# Side-chain substitutions in a nanobody designed against a DUF306 protein

Target, a DUF306 domain-containing protein from Halobacteriovoraceae: MKFLILGLTLLASLNASAQYKAADLKGTYTVQGVGFPYVATFKLFNLSGLPVVSFTEELEGKLNCKGMYSVSYGTQVDITMYCGDISFNEAYQKFMSDVEPDFTQVVDLKGVTPEQLNSRFVAPVKSSLYDNVELSFEFVKSK

Starting nanobody (VHH), 113 residues: DVQLQASGGGSVQAGGSLRLSCVASQNISYFHSIGWYRQVPGSQRERVALIVFDKKYYAGSVEGRFTISRDNAKNSIYLQMNNLKPEDSAVYYCRARLVRKYWGQGTQVTVSS

Predicted structure:
Amino acid sequence: MKFLILGLTLLASLNASAQYKAADLKGTYTVQGVGFPYVATFKLFNLSGLPVVSFTEELEGKLNCKGMYSVSYGTQVDITMYCGDISFNEAYQKFMSDVEPDFTQVVDLKGVTPEQLNSRFVAPVKSSLYDNVELSFEFVKSK
Amino acid sequence: DVQLQASGGGSVQAGGSLRLSCVASQNISYFHSIGWYRQVPGSQRERVALIVFDKKYYAGSVEGRFTISRDNAKNSIYLQMNNLKPEDSAVYYCRARLVRKYWGQGTQVTVSS
């Protein structure tokens, strides 16, 4: 009986989707395309109570952006970006003033465990940079 | 800025073929997306075909009839249009996007029954 109860508990735990808050996502991630050559860096952190993100793309003409992120439904990461030589304060003011972002992204963390989140995982991403077609990216958390 | 020059439009009978070309003023191989759009008067511009890296996407109405391709050495994108129908008549625009969108001037395709 004890093993059957433990087995059911483990199965329930393995089937439950992890739920995340903005604070759980803090860190630096190297992002690579799955099946295509692409490299970028996202840095997610808290700045004076705000969940902020910076983005650096390793393409010719190197893209640099700052923005805001949030988590919806415990697994959907919504990212809003303003690009150019701007500060986080400038990006925040644009965000609060409903200035059209340079791009937006949605990262789906459904099925990503906390252990994977803190090391390496693959997730589908829809980005307005790619007309919201879904692509898979590998995220590798630094440190 | 990137300038795009579209060409290859014209008049053709239904069932015919056309090949559109778009030449960029500079290297666009690293752009996030490159594609073809079309517009009829009074309607919004609609996506016809898109390249994101090596992945190709097509509107359902043209899938199997149209093929998008590119030649990075010539800074060019192409749209091969086969088995053309009157409803394919439109101005066709090429587009390249890094963050900012860059549009060609358009090329008219007219398909007669």

The site centred on a target loop containing Leu129, Tyr130 and the acidic Asp131, which formed salt bridges with nanobody Arg47 and Arg95. On one side, CDR2 lay against target Phe36, Tyr38, Val133 and Leu135. On the other, CDR1 met target Glu57 and Glu60, while CDR3 reached Leu63 and Asp102. Residues are numbered sequentially along each chain, not by an antibody scheme.

Binding was never measured, and all structures and outcomes described here are computational predictions. Each mutant was made from the best design so far and compared with it.

## CDR1, CDR2 and their neighbours

With leucine in place of nanobody Lys55, in CDR2, predicted binding was essentially unchanged. Lysine had rested against target Leu135, whereas leucine met Phe36, and nanobody Tyr57 took up contact with Leu135. One nonpolar contact appears to have been traded for another, and the substitution was not kept.

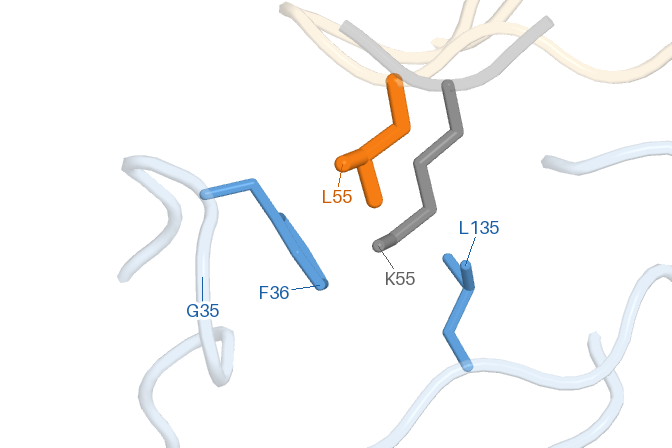
Leucine (orange) in place of nanobody Lys55 (gray), with target Gly35, Phe36 and Leu135 (blue). In every panel, a dashed line is a polar contact in that particular model; the text follows the consensus of the predictions, so the two can differ.

Glutamine in place of His32 in CDR1, together with methionine in place of Phe53 in CDR2, greatly reduced predicted binding. His32 had hydrogen-bonded to target Glu57 and lain against Leu129 and Tyr130, while Phe53 had sat among target Phe36, Tyr38 and Tyr130. The mutant could not be placed reliably on the target. Both substitutions removed a flat ring from beside aromatic partners, a plausible cost, but their effects could not be separated.

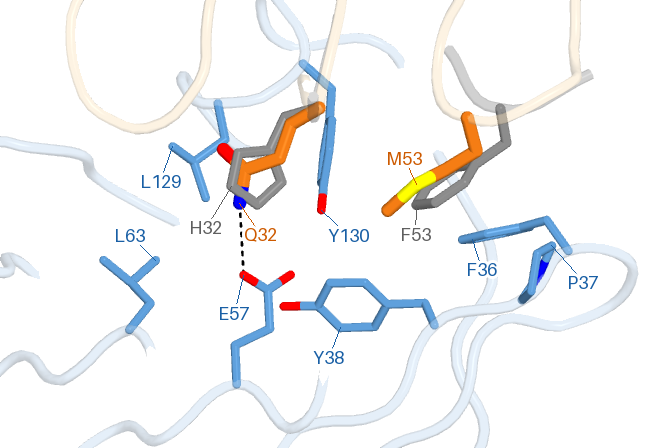
Glutamine and methionine in place of nanobody His32 and Phe53, with target Phe36, Tyr38, Glu57, Leu129 and Tyr130.

A CDR1 mutant with leucine in place of Ile28 and tyrosine in place of His32 was predicted to destabilize the complex severely. Ile28 had made no consistent target contact, unlike His32 with its bond to Glu57. The binding arrangement became uncertain, so contacts could not show which substitution was responsible.

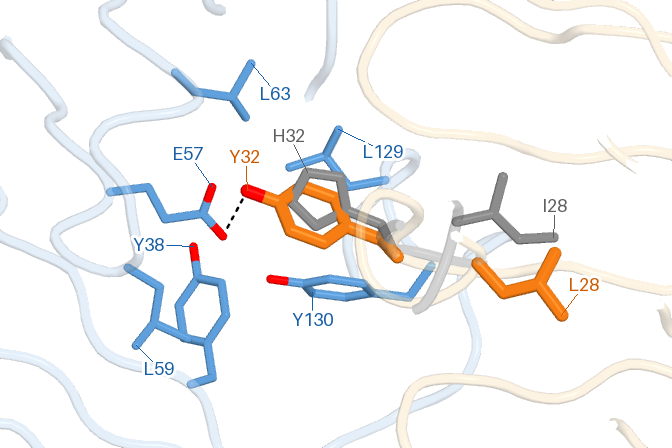
Leucine and tyrosine in place of nanobody Ile28 and His32, with target Glu57, Leu129 and Tyr130.

The modelled interface deteriorated with isoleucine in place of Lys55. No dependable geometry emerged to compare with the lysine's contact on target Leu135. Since leucine had been tolerated, loss of charge alone was an unlikely cause; isoleucine's branching close to the backbone may have fitted poorly.

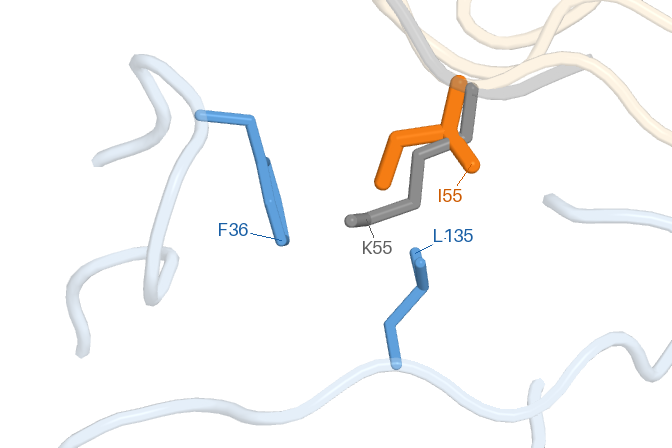
Isoleucine in place of nanobody Lys55, with target Phe36 and Leu135.

Tyrosine in place of His32, paired with serine in place of Arg97 in CDR3, left predicted binding about the same. Tyrosine preserved the hydrogen bond to target Glu57 and the contacts with Leu129 and Tyr130. The short serine lost arginine's bonds to the target backbone at Asp102 and Ser128, although nanobody Ser33 gained a bond to Asp131. Tyrosine could evidently fit at position 32, which cast suspicion on Leu28, or its pairing with tyrosine, in the earlier mutant. The starting nanobody remained the best design so far.

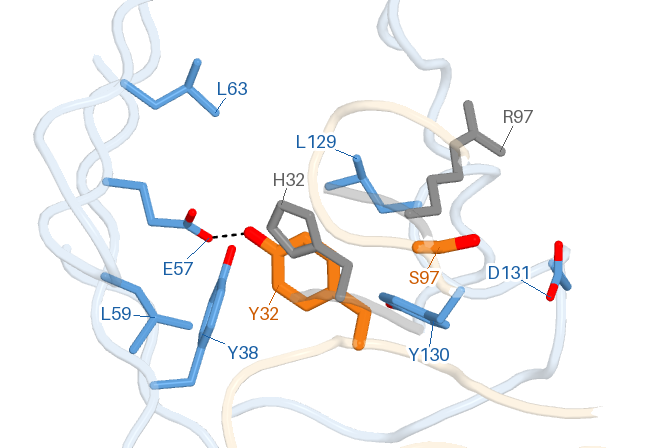
Tyrosine and serine in place of nanobody His32 and Arg97, with target Glu57, Leu129, Tyr130 and Asp131.

## The CDR3 tip and the aromatic contacts

Arginine in place of Tyr30 in CDR1, with isoleucine in place of Val99 in CDR3, had no clear effect on the modelled interface. Despite its complementary charge, arginine only grazed target Glu60, against which tyrosine had rested. Isoleucine retained valine's contacts with target Leu63 and Asp102. Nanobody Arg97 exchanged its backbone bond at Asp102 for a salt bridge with Asp131. Neither substitution was retained.

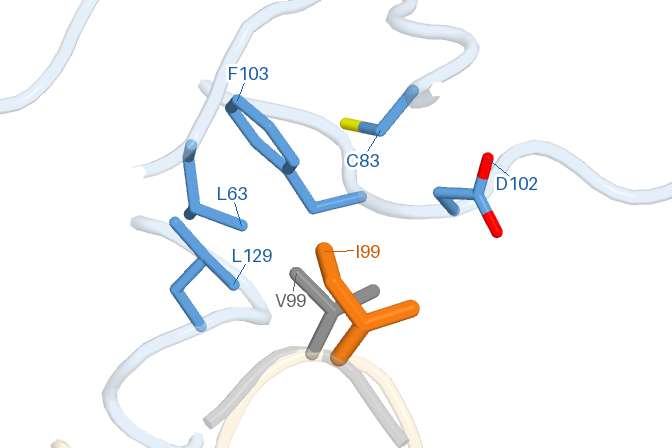
Isoleucine in place of nanobody Val99, with target Leu63, Cys83 and Asp102.

Predicted binding fell with methionine in place of Phe53 and tyrosine in place of Val99. The model gave no trustworthy placement for this mutant. Methionine may have filled the aromatic cluster around target Phe36 less well, or tyrosine may have been too bulky beside Leu63.

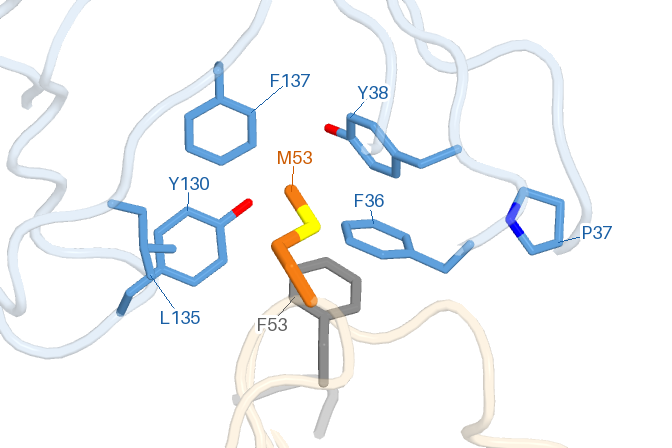
Methionine in place of nanobody Phe53, with target Phe36, Tyr38 and Tyr130.

Leucine in place of Val99 was predicted to stabilize the complex. Valine had touched target Leu63 and Asp102, whereas leucine touched Cys83 and Asp102. Being longer and branched farther from the backbone, it probably reached deeper into this largely nonpolar patch. This mutant became the best design so far.

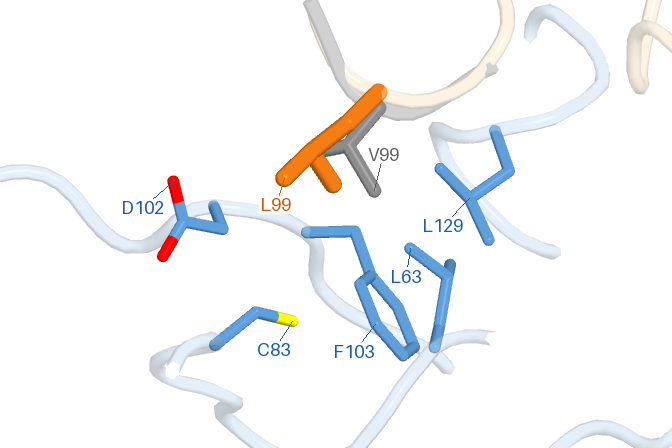
Leucine in place of nanobody Val99, with target Leu63, Cys83 and Asp102.

Tyrosine in place of His32, combined with phenylalanine in place of Tyr57 in CDR2, improved the modelled interface. Tyr32 kept the bond to target Glu57 and the contacts with Leu129 and Tyr130, but lost one with Leu63. Phe57 touched target Leu135 as well as Val133, aliphatic partners well suited to a ring without a hydroxyl. Nanobody Arg47 and Arg95 also settled more closely against Asp131. Both substitutions were carried forward, though neither could be credited alone.

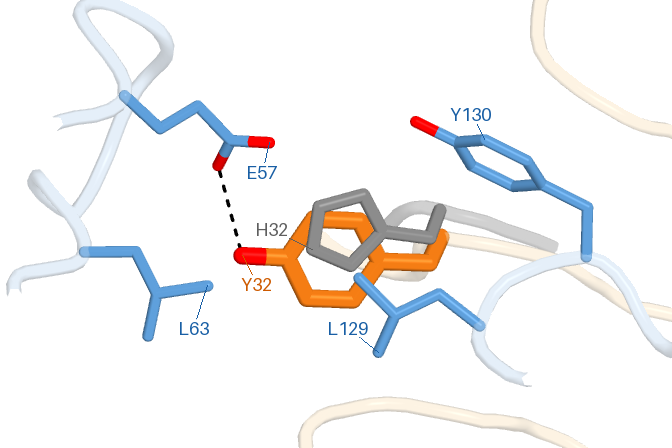
Tyrosine in place of nanobody His32, with target Glu57, Leu63, Leu129 and Tyr130.

With glutamate in place of Phe53 and phenylalanine in place of Leu99, predicted binding dropped sharply. Phe53 had contacted target Phe36, Tyr38, Leu59 and Tyr130, and Leu99 had lain against Leu63 and Cys83. No reliable complex was obtained. A charge among those hydrophobic neighbours of position 53 would be expected to be costly, but the larger residue at 99 could also have contributed.

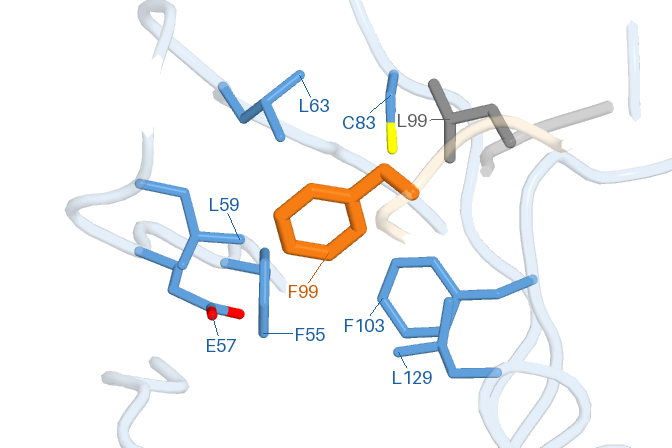
Phenylalanine in place of nanobody Leu99, with target Leu63, Cys83 and Phe103.

## Around target Leu129 and Tyr130

Predicted binding improved with alanine in place of Val52, in CDR2. Both residues touched target Tyr130, so the contacts offered no direct explanation. The smaller side chain may have given the tyrosine ring more room. Ala52 joined the best design so far.

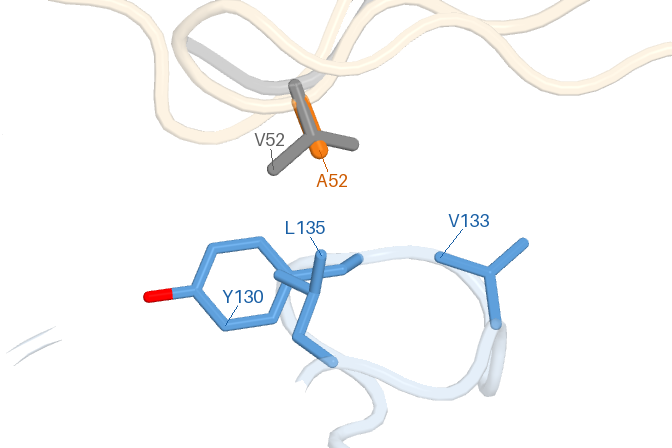
Alanine in place of nanobody Val52, with target Tyr130, Val133 and Leu135.

Phenylalanine in place of Leu99, this time alone, was predicted to destabilize the complex. It kept contact with target Leu63 but lost Cys83, and contact with Tyr130 passed from nanobody Tyr32 to Ser33. The rigid ring apparently could not follow leucine into the patch. The milder decline suggested that Glu53 had added to the earlier loss, although the backgrounds differed.

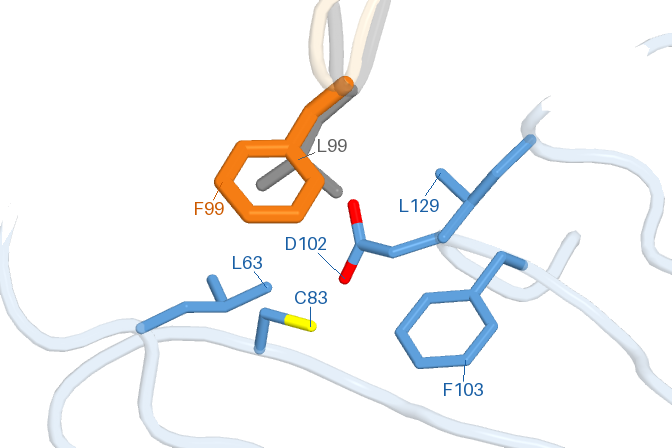
Phenylalanine in place of nanobody Leu99, with target Leu63, Cys83 and Asp102.

Glycine in place of Ser33, in CDR1, reduced predicted binding. Serine had hydrogen-bonded to the backbone of target Leu129, which glycine only brushed, and nanobody Arg95 lost some contact with Asp131. The small hydroxyl side chain probably helped anchor this target loop, and serine was retained.

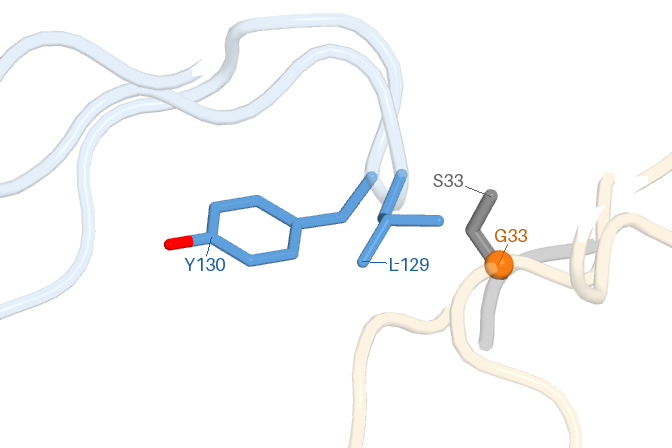
Glycine in place of nanobody Ser33, with target Leu129 and Tyr130.

## The rim near target Phe36

The modelled interface improved with threonine in place of Asp54 in CDR2 and glycine in place of Leu98 in CDR3. Aspartate had skimmed target Pro37, and threonine lay just as lightly along Gly35, Phe36 and Pro37. Position 98 remained marginal to target Leu129, while contact with Tyr130 shifted from nanobody Tyr32 to Ser33. These contacts did not explain the gain; removing a charge beside a nonpolar loop, or freeing the CDR3 backbone, might have helped. Both substitutions were kept.

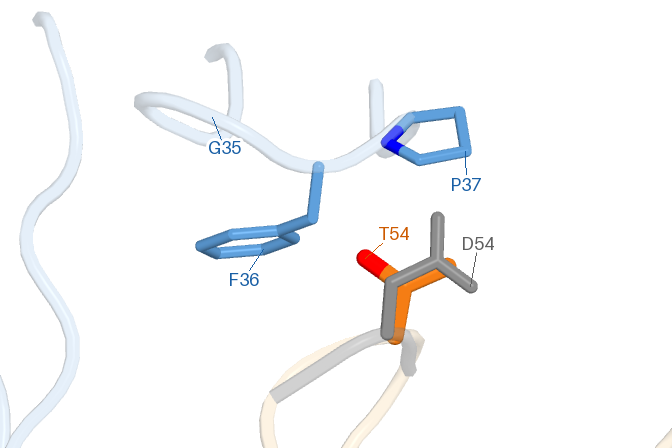
Threonine in place of nanobody Asp54, with target Gly35, Phe36 and Pro37.

Tryptophan in place of Lys55 lowered predicted binding. It retained contact with target Phe36 and Leu135 but lost Gly35, which lysine also reached in this background, while nanobody Tyr32 regained Tyr130. Together with the leucine and isoleucine results, this suggested that the position tolerated side chains that were slender near the backbone and not too bulky. Lysine stayed.

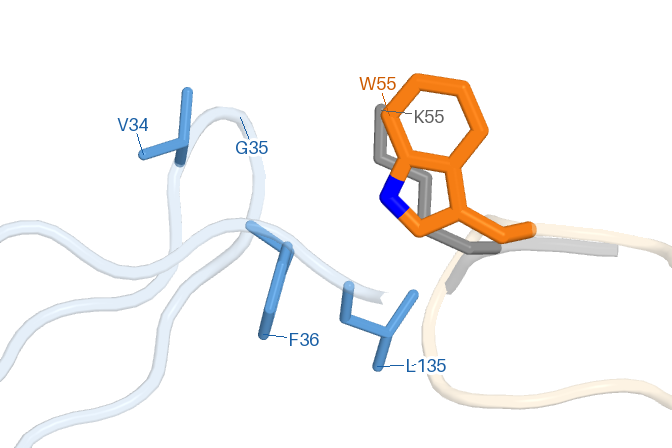
Tryptophan in place of nanobody Lys55, with target Gly35, Phe36 and Leu135.

## The resulting interface

The best design overall carried Tyr32, Ala52, Thr54, Phe57, Gly98 and Leu99. Its predicted binding was greatly improved over the start, and its interface was modelled with confidence.

Final nanobody: DVQLQASGGGSVQAGGSLRLSCVASQNISYFYSIGWYRQVPGSQRERVALIAFTKKFYAGSVEGRFTISRDNAKNSIYLQMNNLKPEDSAVYYCRARGLRKYWGQGTQVTVSS

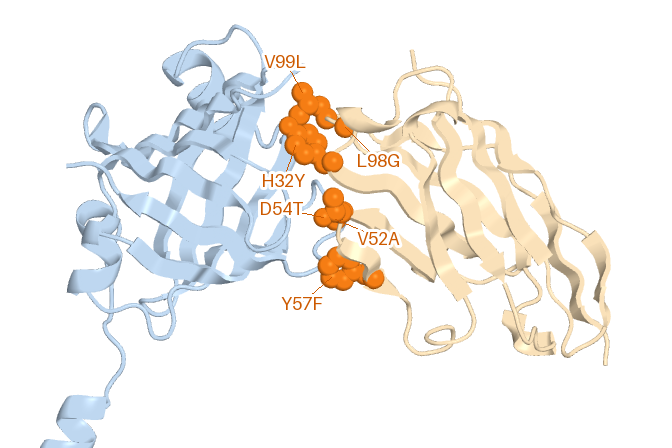
The whole final complex, with the target in pale blue, the nanobody in pale orange and side chains that differ from the start as orange spheres.

The predictions favored a binder that gripped the target's Leu129–Asp131 loop with polar contacts and covered the nonpolar patches on either side. Nanobody Arg47, Arg95 and Tyr37 surrounded Asp131, although they were never varied. Ser33 and Arg97 bonded to the target backbone, and a hydrogen-bonding ring at position 32 served Glu57.

Among the nonpolar contacts, the models favored leucine at 99 against target Leu63 and Cys83, and a small alanine at 52 against Tyr130. Phenylalanines at 53 and 57 covered the surface from target Phe36 to Val133 and Leu135, with the flexible Lys55 alongside. Support for those two rings, and for Tyr32, Thr54 and Gly98, came only from paired substitutions.

The predictions argued against glycine at 33, isoleucine or tryptophan at 55, and an aromatic ring at 99. Less directly, they also disfavored replacing Phe53, since every mutant that did so had reduced predicted binding.